The target is an ASCH domain-containing protein from Bacilli.

Target sequence: MNLNKIEKYWNNFKQLHTTTSDTYEAWPFGDNPELATELAQLVLEGKKTATASAYAMYQAENDQLPEVGQYNIILDGQDEPVAIVQTTVVDVIPFDQISSEHAYLEGEGDRSLQYWKDVHEAFFARELLTINQSFSEQMLVVCERFKLLYPFNK

Starting binder sequence: FDELRRDFEDFLRDKYPDDDEREERDEAMRNFREEVEENPGGSRIRLRYKDGDDDVTLTIRWNLRL

This is the structural model for those sequences.
Amino acid sequence: MNLNKIEKYWNNFKQLHTTTSDTYEAWPFGDNPELATELAQLVLEGKKTATASAYAMYQAENDQLPEVGQYNIILDGQDEPVAIVQTTVVDVIPFDQISSEHAYLEGEGDRSLQYWKDVHEAFFARELLTINQSFSEQMLVVCERFKLLYPFNK
Amino acid sequence: FDELRRDFEDFLRDKYPDDDEREERDEAMRNFREEVEENPGGSRIRLRYKDGDDDVTLTIRWNLRL
């Protein structure tokens, strides 16, 4: 991971915007380099404006949920910074109550709820296994929406 | 965490290259080690460093969002 590139990316963003925040996050999507690169491209194309994570993972690490207004550097599968997004909505929703709108905003596959459920069941099952838990249709999902701030396409 | 530790050490040497900045590097590395102890699962790390007079926190996360 090249921390100098990440810091330079953050500092370039701060110079172009009026934001003076002293905190930021950096993370790739998914659990492998190919998925991280694919989903980052969806963000850059404007197709992906939402993401999801398992609530139990935050509980297992005594971690705080995402906060509205936080800044996130999106990393690709090579840990290269490719975008900055700002979290705009955070909701905690049972898996079986996730809306078709949320699935569409995640931008994957045919953007259908069924495709979303198939992919996320597999992903959450892999993650929950690491904390000795199993997938459940009633599991809580942290649903985030975000706005692409950088690079700005206007 | 061993690769990230080396990467952060290299980052700090680039950020604080002078011998009289050794205390800043040492403090940042102490904070890093404390963060590792608080998150043994390895899904998150908070890196604290100074940028000029500003205290900056970068949080890196893995295997969380799809």

All structures and effects on binding described here are computed by a structure prediction model, and none is measured.

Trial 1 makes four replacements in the binder: Ser43Met in a loop, and Leu58Phe, Thr59Gly and Arg61Ser in strand 2. Ser43 grazes target Glu61, Leu58 rests against target Tyr24 and Glu25, Thr59 also meets Glu25, and Arg61 forms salt bridges with target Glu25 and Asp63. The predicted consequence for complex formation is a loss relative to the parent (the best design so far), which is retained. Met43 and Phe58 find new packing, and the strand keeps its backbone hydrogen bonds. Glycine and serine, however, give up the side-chain contacts with this acidic patch, which may outweigh those gains.

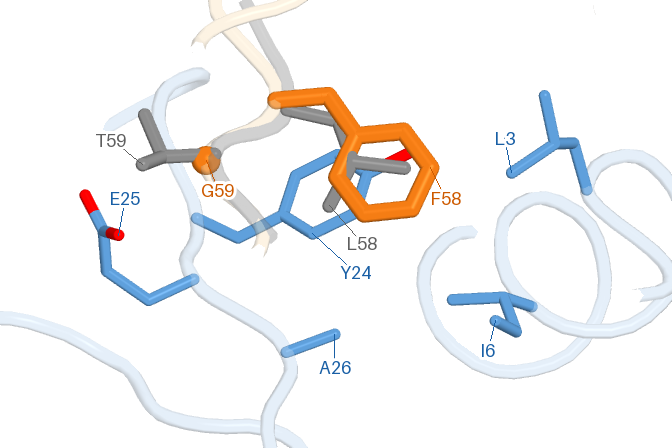
Leu58Phe and Thr59Gly near target Leu3, Ile6, Tyr24 and Glu25, with old side chains gray, new ones orange and target residues blue. Here and below, any dashes link polar atoms that lie close in one sampled model; the text goes by what most predictions agree on, which may be fewer bonds.

Trial 2 combines Thr59Glu, Ile60Gln, Leu64Arg and Arg65Asn. Thr59 contacts target Glu25 and Ile60 target Met1. In the C-terminal loop, Leu64 lies against target Ser53, Met57 and Tyr58, and Arg65 pairs with target Glu144. With these replacements, engagement with the target will likely be impaired, so the parent stays. Arg64 gains a salt bridge to target Asp63, and Asn65 hydrogen-bonds to target Thr51 and Glu144. Possible costs are the like charges of Glu59 and target Glu25, and the loss of nonpolar packing at position 60.

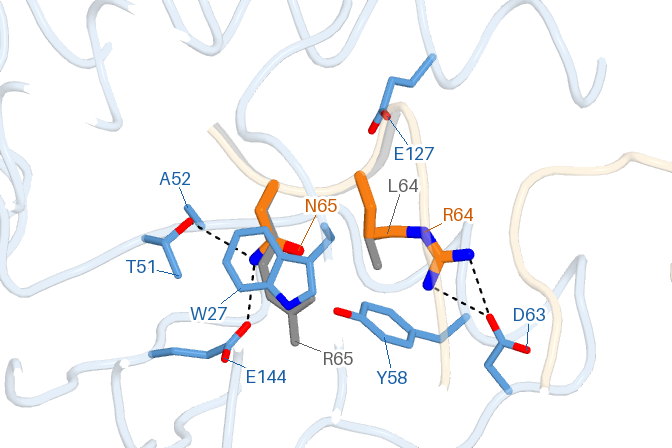
Arg65Asn and Leu64Arg near target Trp27, Tyr58, Asp63 and Glu144.

Trial 3 introduces Asp14Asn, Asp54Arg, Asn63Gly and Arg65Phe. Asp14 in helix 1 hydrogen-bonds to target Asn4, Asp54 in strand 2 sits near the like-charged target Asp22, Asn63 makes only glancing contact, and Arg65 lies on target Trp27 and Thr51 while pairing with Glu144. By the model's reckoning, this variant is the stronger binder, and it becomes the parent. Arg54 turns a repulsion into a salt bridge, and Asn14 adds packing to its hydrogen bond. Phe65 gives up the ion pair but settles against target Trp27, Phe29 and Ser53. Charge matching and aromatic packing are both plausible contributors, although neither is isolated.

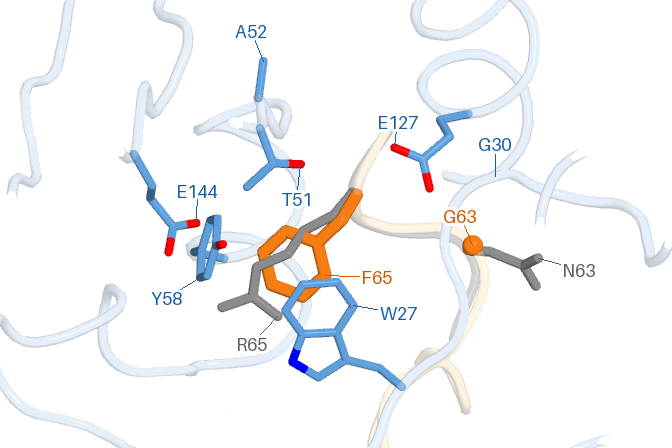
Arg65Phe and Asn63Gly near target Trp27, Gly30, Thr51 and Glu144.

Trial 4 tests Phe11Thr, Gly63Asn, Phe65Leu and Leu66Asn. Phe11 in helix 1 covers target Leu3, Asn4 and Glu7, Gly63 hardly reaches the target, and Phe65 occupies the site by target Trp27. The terminal Leu66 sits in a pocket of target Leu35, Val119, His120 and Phe123. In the prediction this looks like a step backward, and it is set aside. Thr11 reaches only Asn4, Leu65 packs only against Trp27, and Asn66 trades much of its packing for a hydrogen bond to His120. Reduced nonpolar burial is a likely cause.

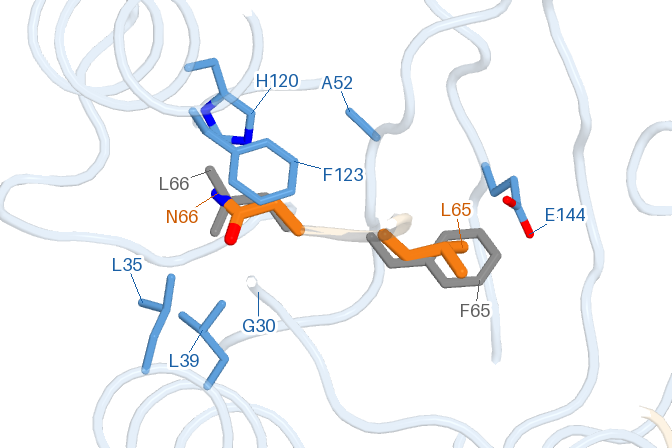
Leu66Asn and Phe65Leu near target Leu35, Leu39, His120 and Phe123.

Trial 5 makes Glu24Leu in helix 2, Arg46Pro in strand 1 and Asp55Asn in strand 2. Glu24 and Arg46 have no stable target contact, and Asp55 only brushes target Asp22. Predicted binding surpasses that of the parent, and all three replacements are carried forward. The new residues are just as detached, but elsewhere binder Asn39 hydrogen-bonds to target Glu61, and binder Asp7 and Leu58 pack against target Met1 and Ile6, respectively. The effect may be indirect, through the binder's shape or the removal of negative charge near Asp22.

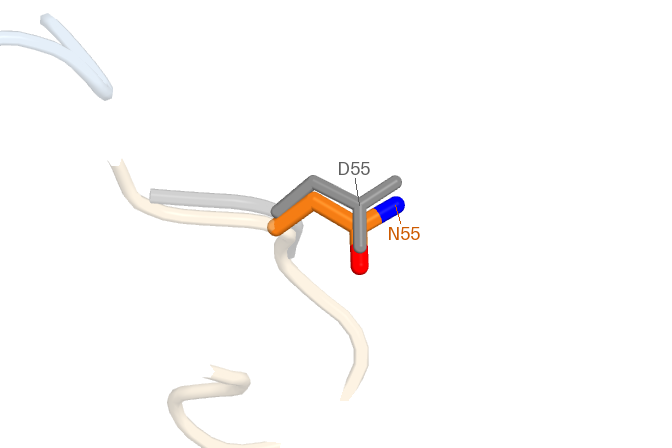
Asp55Asn, with no target residue close enough to be drawn.

Trial 6 combines Phe11Tyr, Leu47Phe, Ile60Ala and Leu66Met. Phe11 and Leu47, the latter in strand 1, both contact target Leu3, Ile60 contacts target Met1, and Leu66 occupies its pocket, now including target Leu39. The computed consequence is a large loss, and the parent stands. Most contacts persist: Tyr11 adds a hydrogen bond to target Glu7, while Met66 no longer reaches Leu39. These differences do not explain so large a drop, though resizing several nonpolar residues together may disturb their fit.

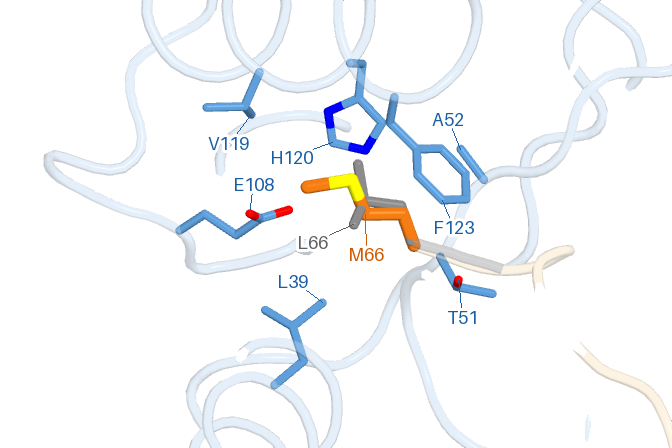
Leu66Met near target Leu39, Val119, His120 and Phe123.

Trial 7 makes Phe65Tyr alone, where the ring lies against target Trp27, Phe29 and Ser53. Engagement will likely be preserved, and the parent keeps phenylalanine. Tyrosine holds the same contacts and adds target Thr51, suggesting that the site has room for a hydroxyl but gains little from it.

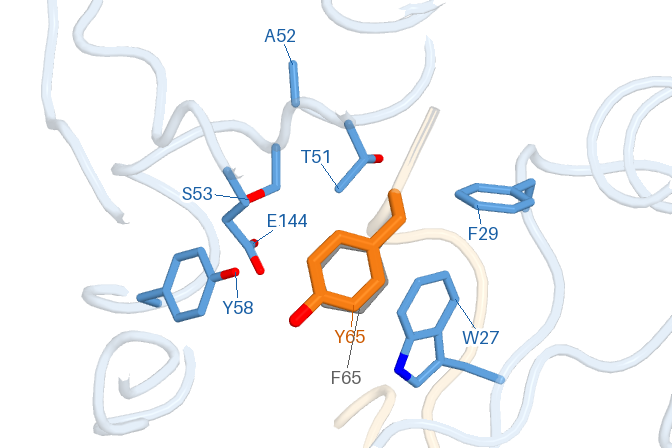
Phe65Tyr near target Trp27, Phe29, Thr51 and Ser53.

Trial 8 introduces Asp51Ile, Arg54His, Leu58Met and Phe65Trp. Asp51 in strand 1 is near the like-charged target Glu7, Arg54 pairs with target Asp22, Leu58 contacts target Ile6, Tyr24 and Glu25, and Phe65 rests on target Trp27, Phe29 and Ser53. The model rates the variant a weaker binder than the parent, so it is dropped. Ile51 removes a repulsion, Met58 shifts from Glu25 to Glu7, and Trp65 hydrogen-bonds to target Glu144. His54 keeps only a hydrogen bond to Asp22, and both Trp65 and binder Leu64 are out of contact with Ser53. The lost salt bridge or the bulkier ring could be responsible.

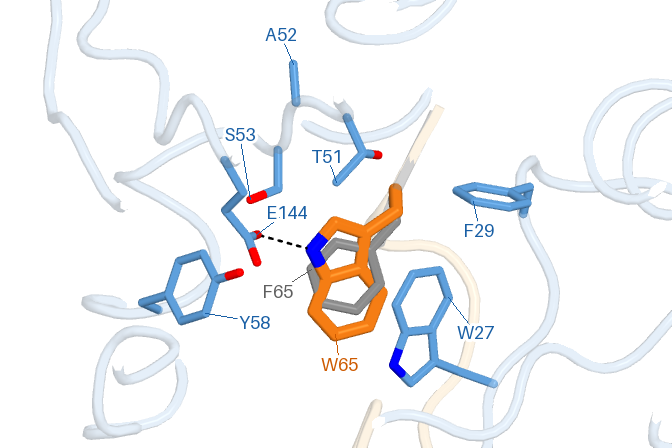
Phe65Trp near target Trp27, Phe29, Ser53 and Glu144.

Trial 9 tests Phe11Leu, Ser43Ala, Ile60Thr and Leu66Gln. Phe11 covers target Leu3, Asn4 and Glu7, Ser43 now hydrogen-bonds to target Glu61, Ile60 contacts target Met1, and Leu66 sits in the terminal pocket. The modelled result is a large step backward, and the parent remains. Leu11 and Thr60 keep their partners, but Ala43 loses the hydrogen bonds, and binder Arg61 loses its backbone bond to target Ala26. Gln66 bonds to target Glu108 while leaving Leu35 and Val119. Burying a polar amide in a largely nonpolar pocket may compound those losses.

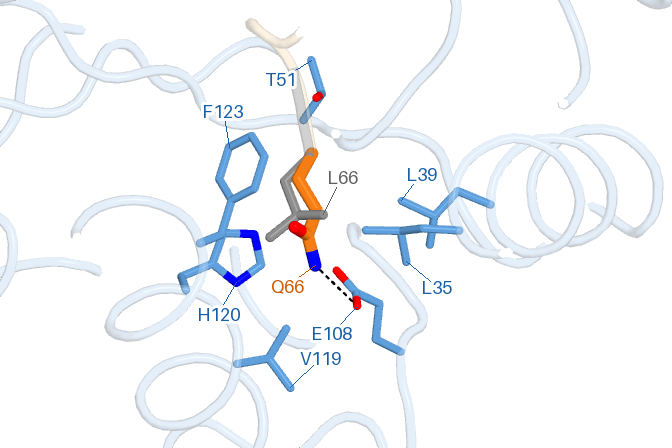
Leu66Gln near target Leu35, Glu108, Val119 and Phe123.

Trial 10 combines Phe11Val, Thr59Met and Leu64Tyr. Phe11 spans target Leu3, Asn4 and Glu7, Thr59 contacts target Glu25, and Leu64 nests among target Ser53, Met57 and Tyr58. Predicted binding trails far behind that of the parent, which is kept. Met59 preserves the strand contacts, but Val11 falls short of Glu7, and binder Asp7 lets go of target Met1. Tyr64 hydrogen-bonds to target Asp63 while losing Ser53 and Met57. The fit probably suffers at both helix 1 and the terminal loop.

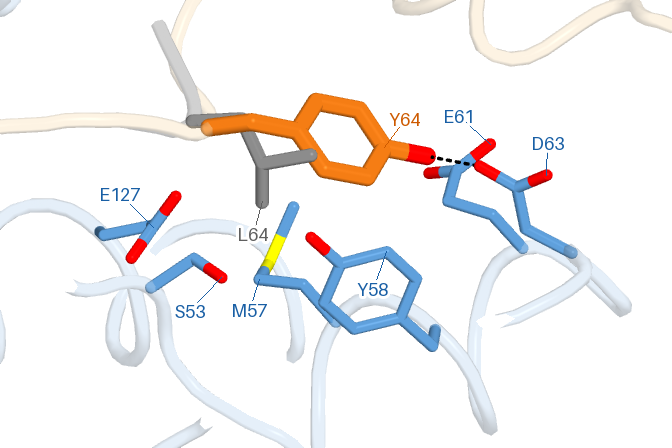
Leu64Tyr near target Ser53, Met57, Tyr58 and Asp63.

Trial 11 makes Phe1Gln at the binder's N terminus, which has no lasting contact with the target. The predicted consequence is a gain, and the variant becomes the parent. Gln1 also stays clear of the target, so contacts do not explain the result. A polar side chain may simply suit a free chain end better.

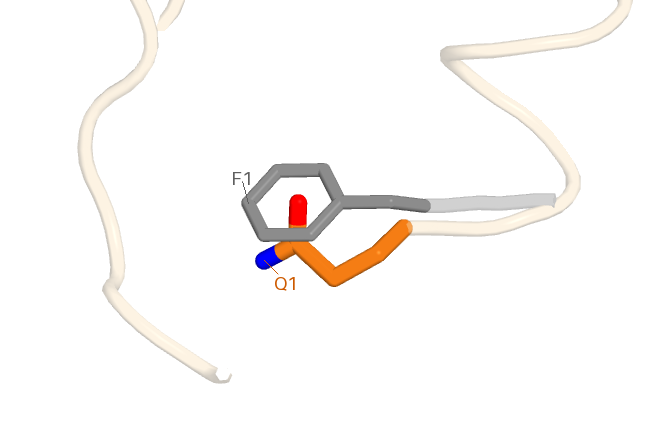
Phe1Gln, with no target residue near enough to be shown.

Trial 12 makes Leu66Val alone, in the pocket of target Leu35, Leu39, Val119, His120 and Phe123. Engagement is expected to be about the same, and leucine stays. Valine packs against only His120 and Phe123 but keeps the backbone hydrogen bonds to target Lys48, Thr51 and Ala52. With those anchors in place, a nonpolar side chain apparently need not fill the pocket.

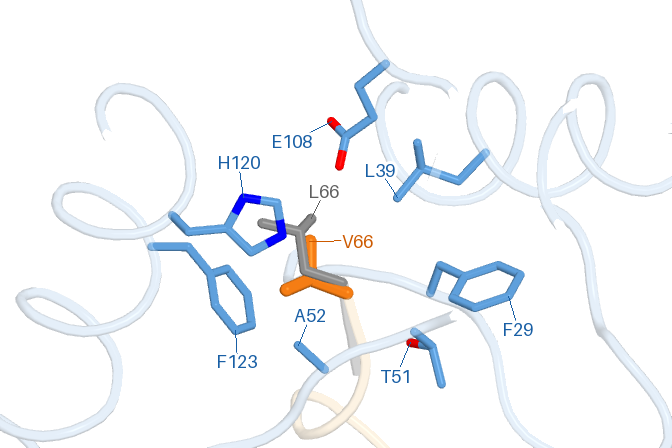
Leu66Val near target Thr51, Ala52, His120 and Phe123.

Trial 13 makes Phe11Tyr alone, over target Leu3, Asn4 and Glu7. By the model's reckoning, the variant binds more weakly, and the parent is retained. Tyrosine keeps these contacts and hydrogen-bonds to Glu7, but binder Asp7, Asn14 and Lys15 lose packing against Leu3, Asn4 and Glu7, respectively. Accommodating the hydroxyl may shift helix 1 enough to cost more than the new bond returns.

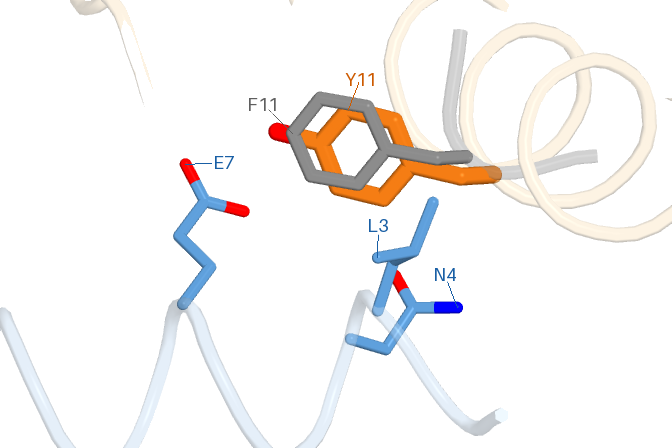
Phe11Tyr near target Leu3, Asn4 and Glu7.

Trial 14 introduces Thr57Tyr, Arg61Gln, Gly63Gln and Phe65Tyr. Thr57 in strand 2 bonds through its backbone to target Asp22 and Tyr24, Arg61 pairs with target Glu25 and Asp63, Gly63 is almost free of contact, and Phe65 lies by target Trp27. The prediction points to a step backward, so the parent stays. Tyr57 and Gln63 add packing against target Thr23 and Asp31, respectively, but Gln61 keeps only its backbone bond. Since Phe65Tyr alone is neutral, the lost salt bridges are a reasonable suspect, as in trial 1.

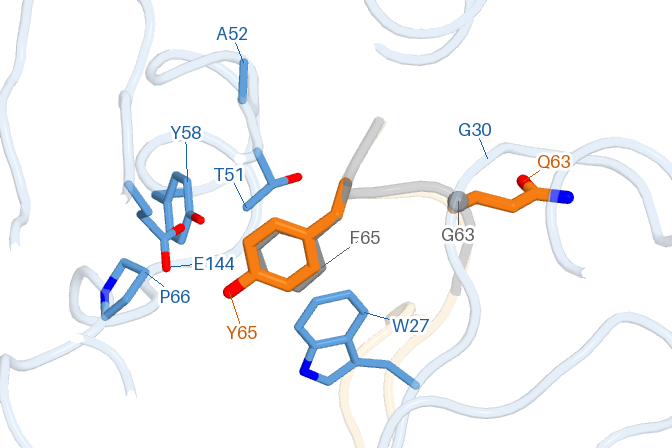
Phe65Tyr and Gly63Gln near target Trp27, Gly30, Thr51 and Glu144.

Trial 15 tests Asp7Gln, Phe8Ser, Phe65Trp and Leu66Val. In helix 1, Asp7 hydrogen-bonds to the backbone of target Met1, and both Asp7 and Phe8 contact target Leu3. Phe65 and Leu66 occupy their sites by target Trp27 and Phe123. Computed binding trails that of the parent, and the variant is discarded. Gln7 and Ser8 scarcely reach the target, and binder Phe11 and Asn14 part from target Asn4. Because Leu66Val alone is tolerated, the loosened helix is a likelier cause, although Trp65, which again loses target Ser53, may contribute.

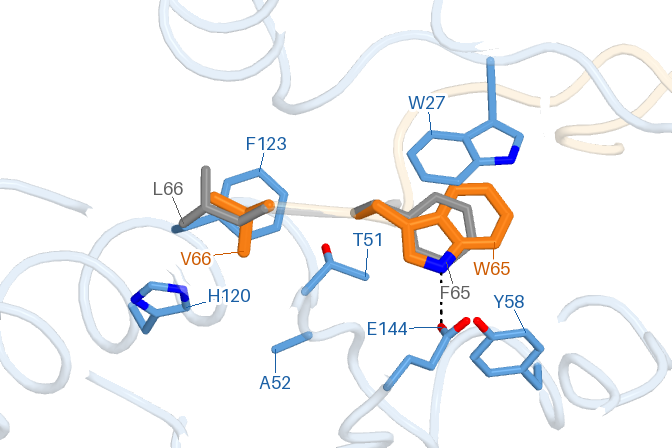
Leu66Val and Phe65Trp near target Trp27, His120, Phe123 and Glu144.

Trial 16 combines Phe11Leu, Arg44Pro and Leu58Phe. Phe11 covers target Leu3, Asn4 and Glu7, and Leu58 contacts target Ile6, Tyr24 and Glu25. Arg44 in strand 1 pairs with target Asp63 and bonds through its backbone to target Glu61. The predicted consequence is a loss, leaving the parent in place. Leu11 keeps its partners, while Phe58 reaches Leu3 and binder Phe8 loses it. Proline has neither a charge nor a backbone NH, and both polar links at position 44 disappear, which plausibly contributes.

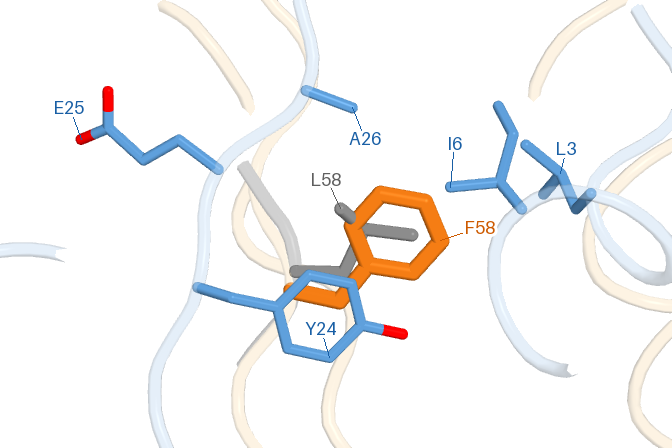
Leu58Phe near target Leu3, Ile6, Tyr24 and Glu25.

Trial 17 makes Leu4Trp, Asn39Lys, Thr59Arg and Leu66Met. Leu4 in helix 1 contacts target Leu3, the loop residue Asn39 hydrogen-bonds to target Glu61, Thr59 contacts target Glu25, and Leu66 sits in its pocket. Engagement will likely be impaired, and the parent is kept. Arg59 gains a salt bridge to Glu25, but Lys39 makes no stable contact, Trp4 moves to target Met1, and Met66 again misses target Leu39. The new ion pair apparently cannot offset the other changes.

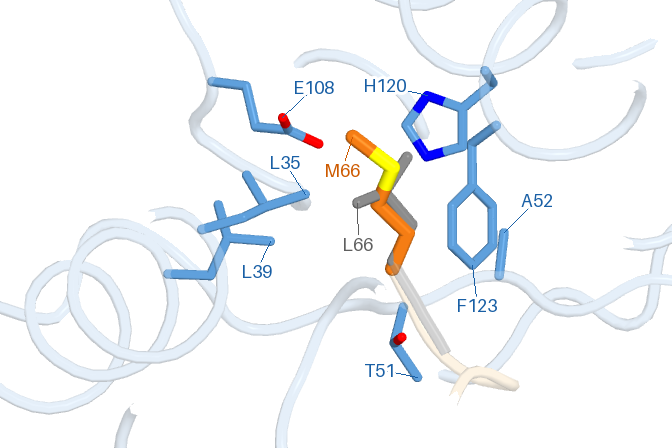
Leu66Met near target Leu35, Leu39, His120 and Phe123.

The best design is that of trial 11, which carries Phe1Gln, Asp14Asn, Glu24Leu, Arg46Pro, Asp54Arg, Asp55Asn, Asn63Gly and Arg65Phe. It is predicted to bind far better than the starting design, and its interface is modelled with confidence.

Final binder sequence: QDELRRDFEDFLRNKYPDDDERELRDEAMRNFREEVEENPGGSRIPLRYKDGDRNVTLTIRWGLFL

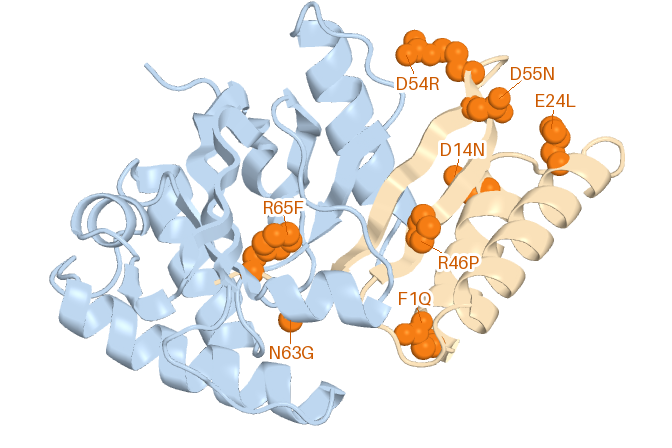
The final complex, with the target pale blue, the binder pale orange and side chains that differ from the start as orange spheres.

Against this target, the predictions favor a binder whose strand 2 pairs, through the backbone of residues 57, 59 and 61, with target Asp22, Tyr24 and Ala26, and leads into a nonpolar tail. That tail does well with leucine at 64, phenylalanine or tyrosine at 65 against target Trp27 and Phe29, and leucine or valine at 66, anchored by backbone hydrogen bonds. Around target Met1, Leu3 and Ile6, they favor binder Asp7 and close packing by Phe8, Phe11, Leu47, Leu58 and Ile60. Arginines at binder positions 44, 54 and 61 match target Asp22, Glu25 and Asp63, while binder Asn39 and Ser43 hydrogen-bond to target Glu61.

The predictions disfavor tyrosine at binder position 11. Less certainly, since these changes come only in combination, they disfavor removing the arginines, placing acids beside the target's acids, shrinking Phe8, Phe11 or Ile60, enlarging Leu64, and putting tryptophan at 65 or a polar residue at 66. An added hydrogen bond or salt bridge seldom appears to compensate for disturbed packing.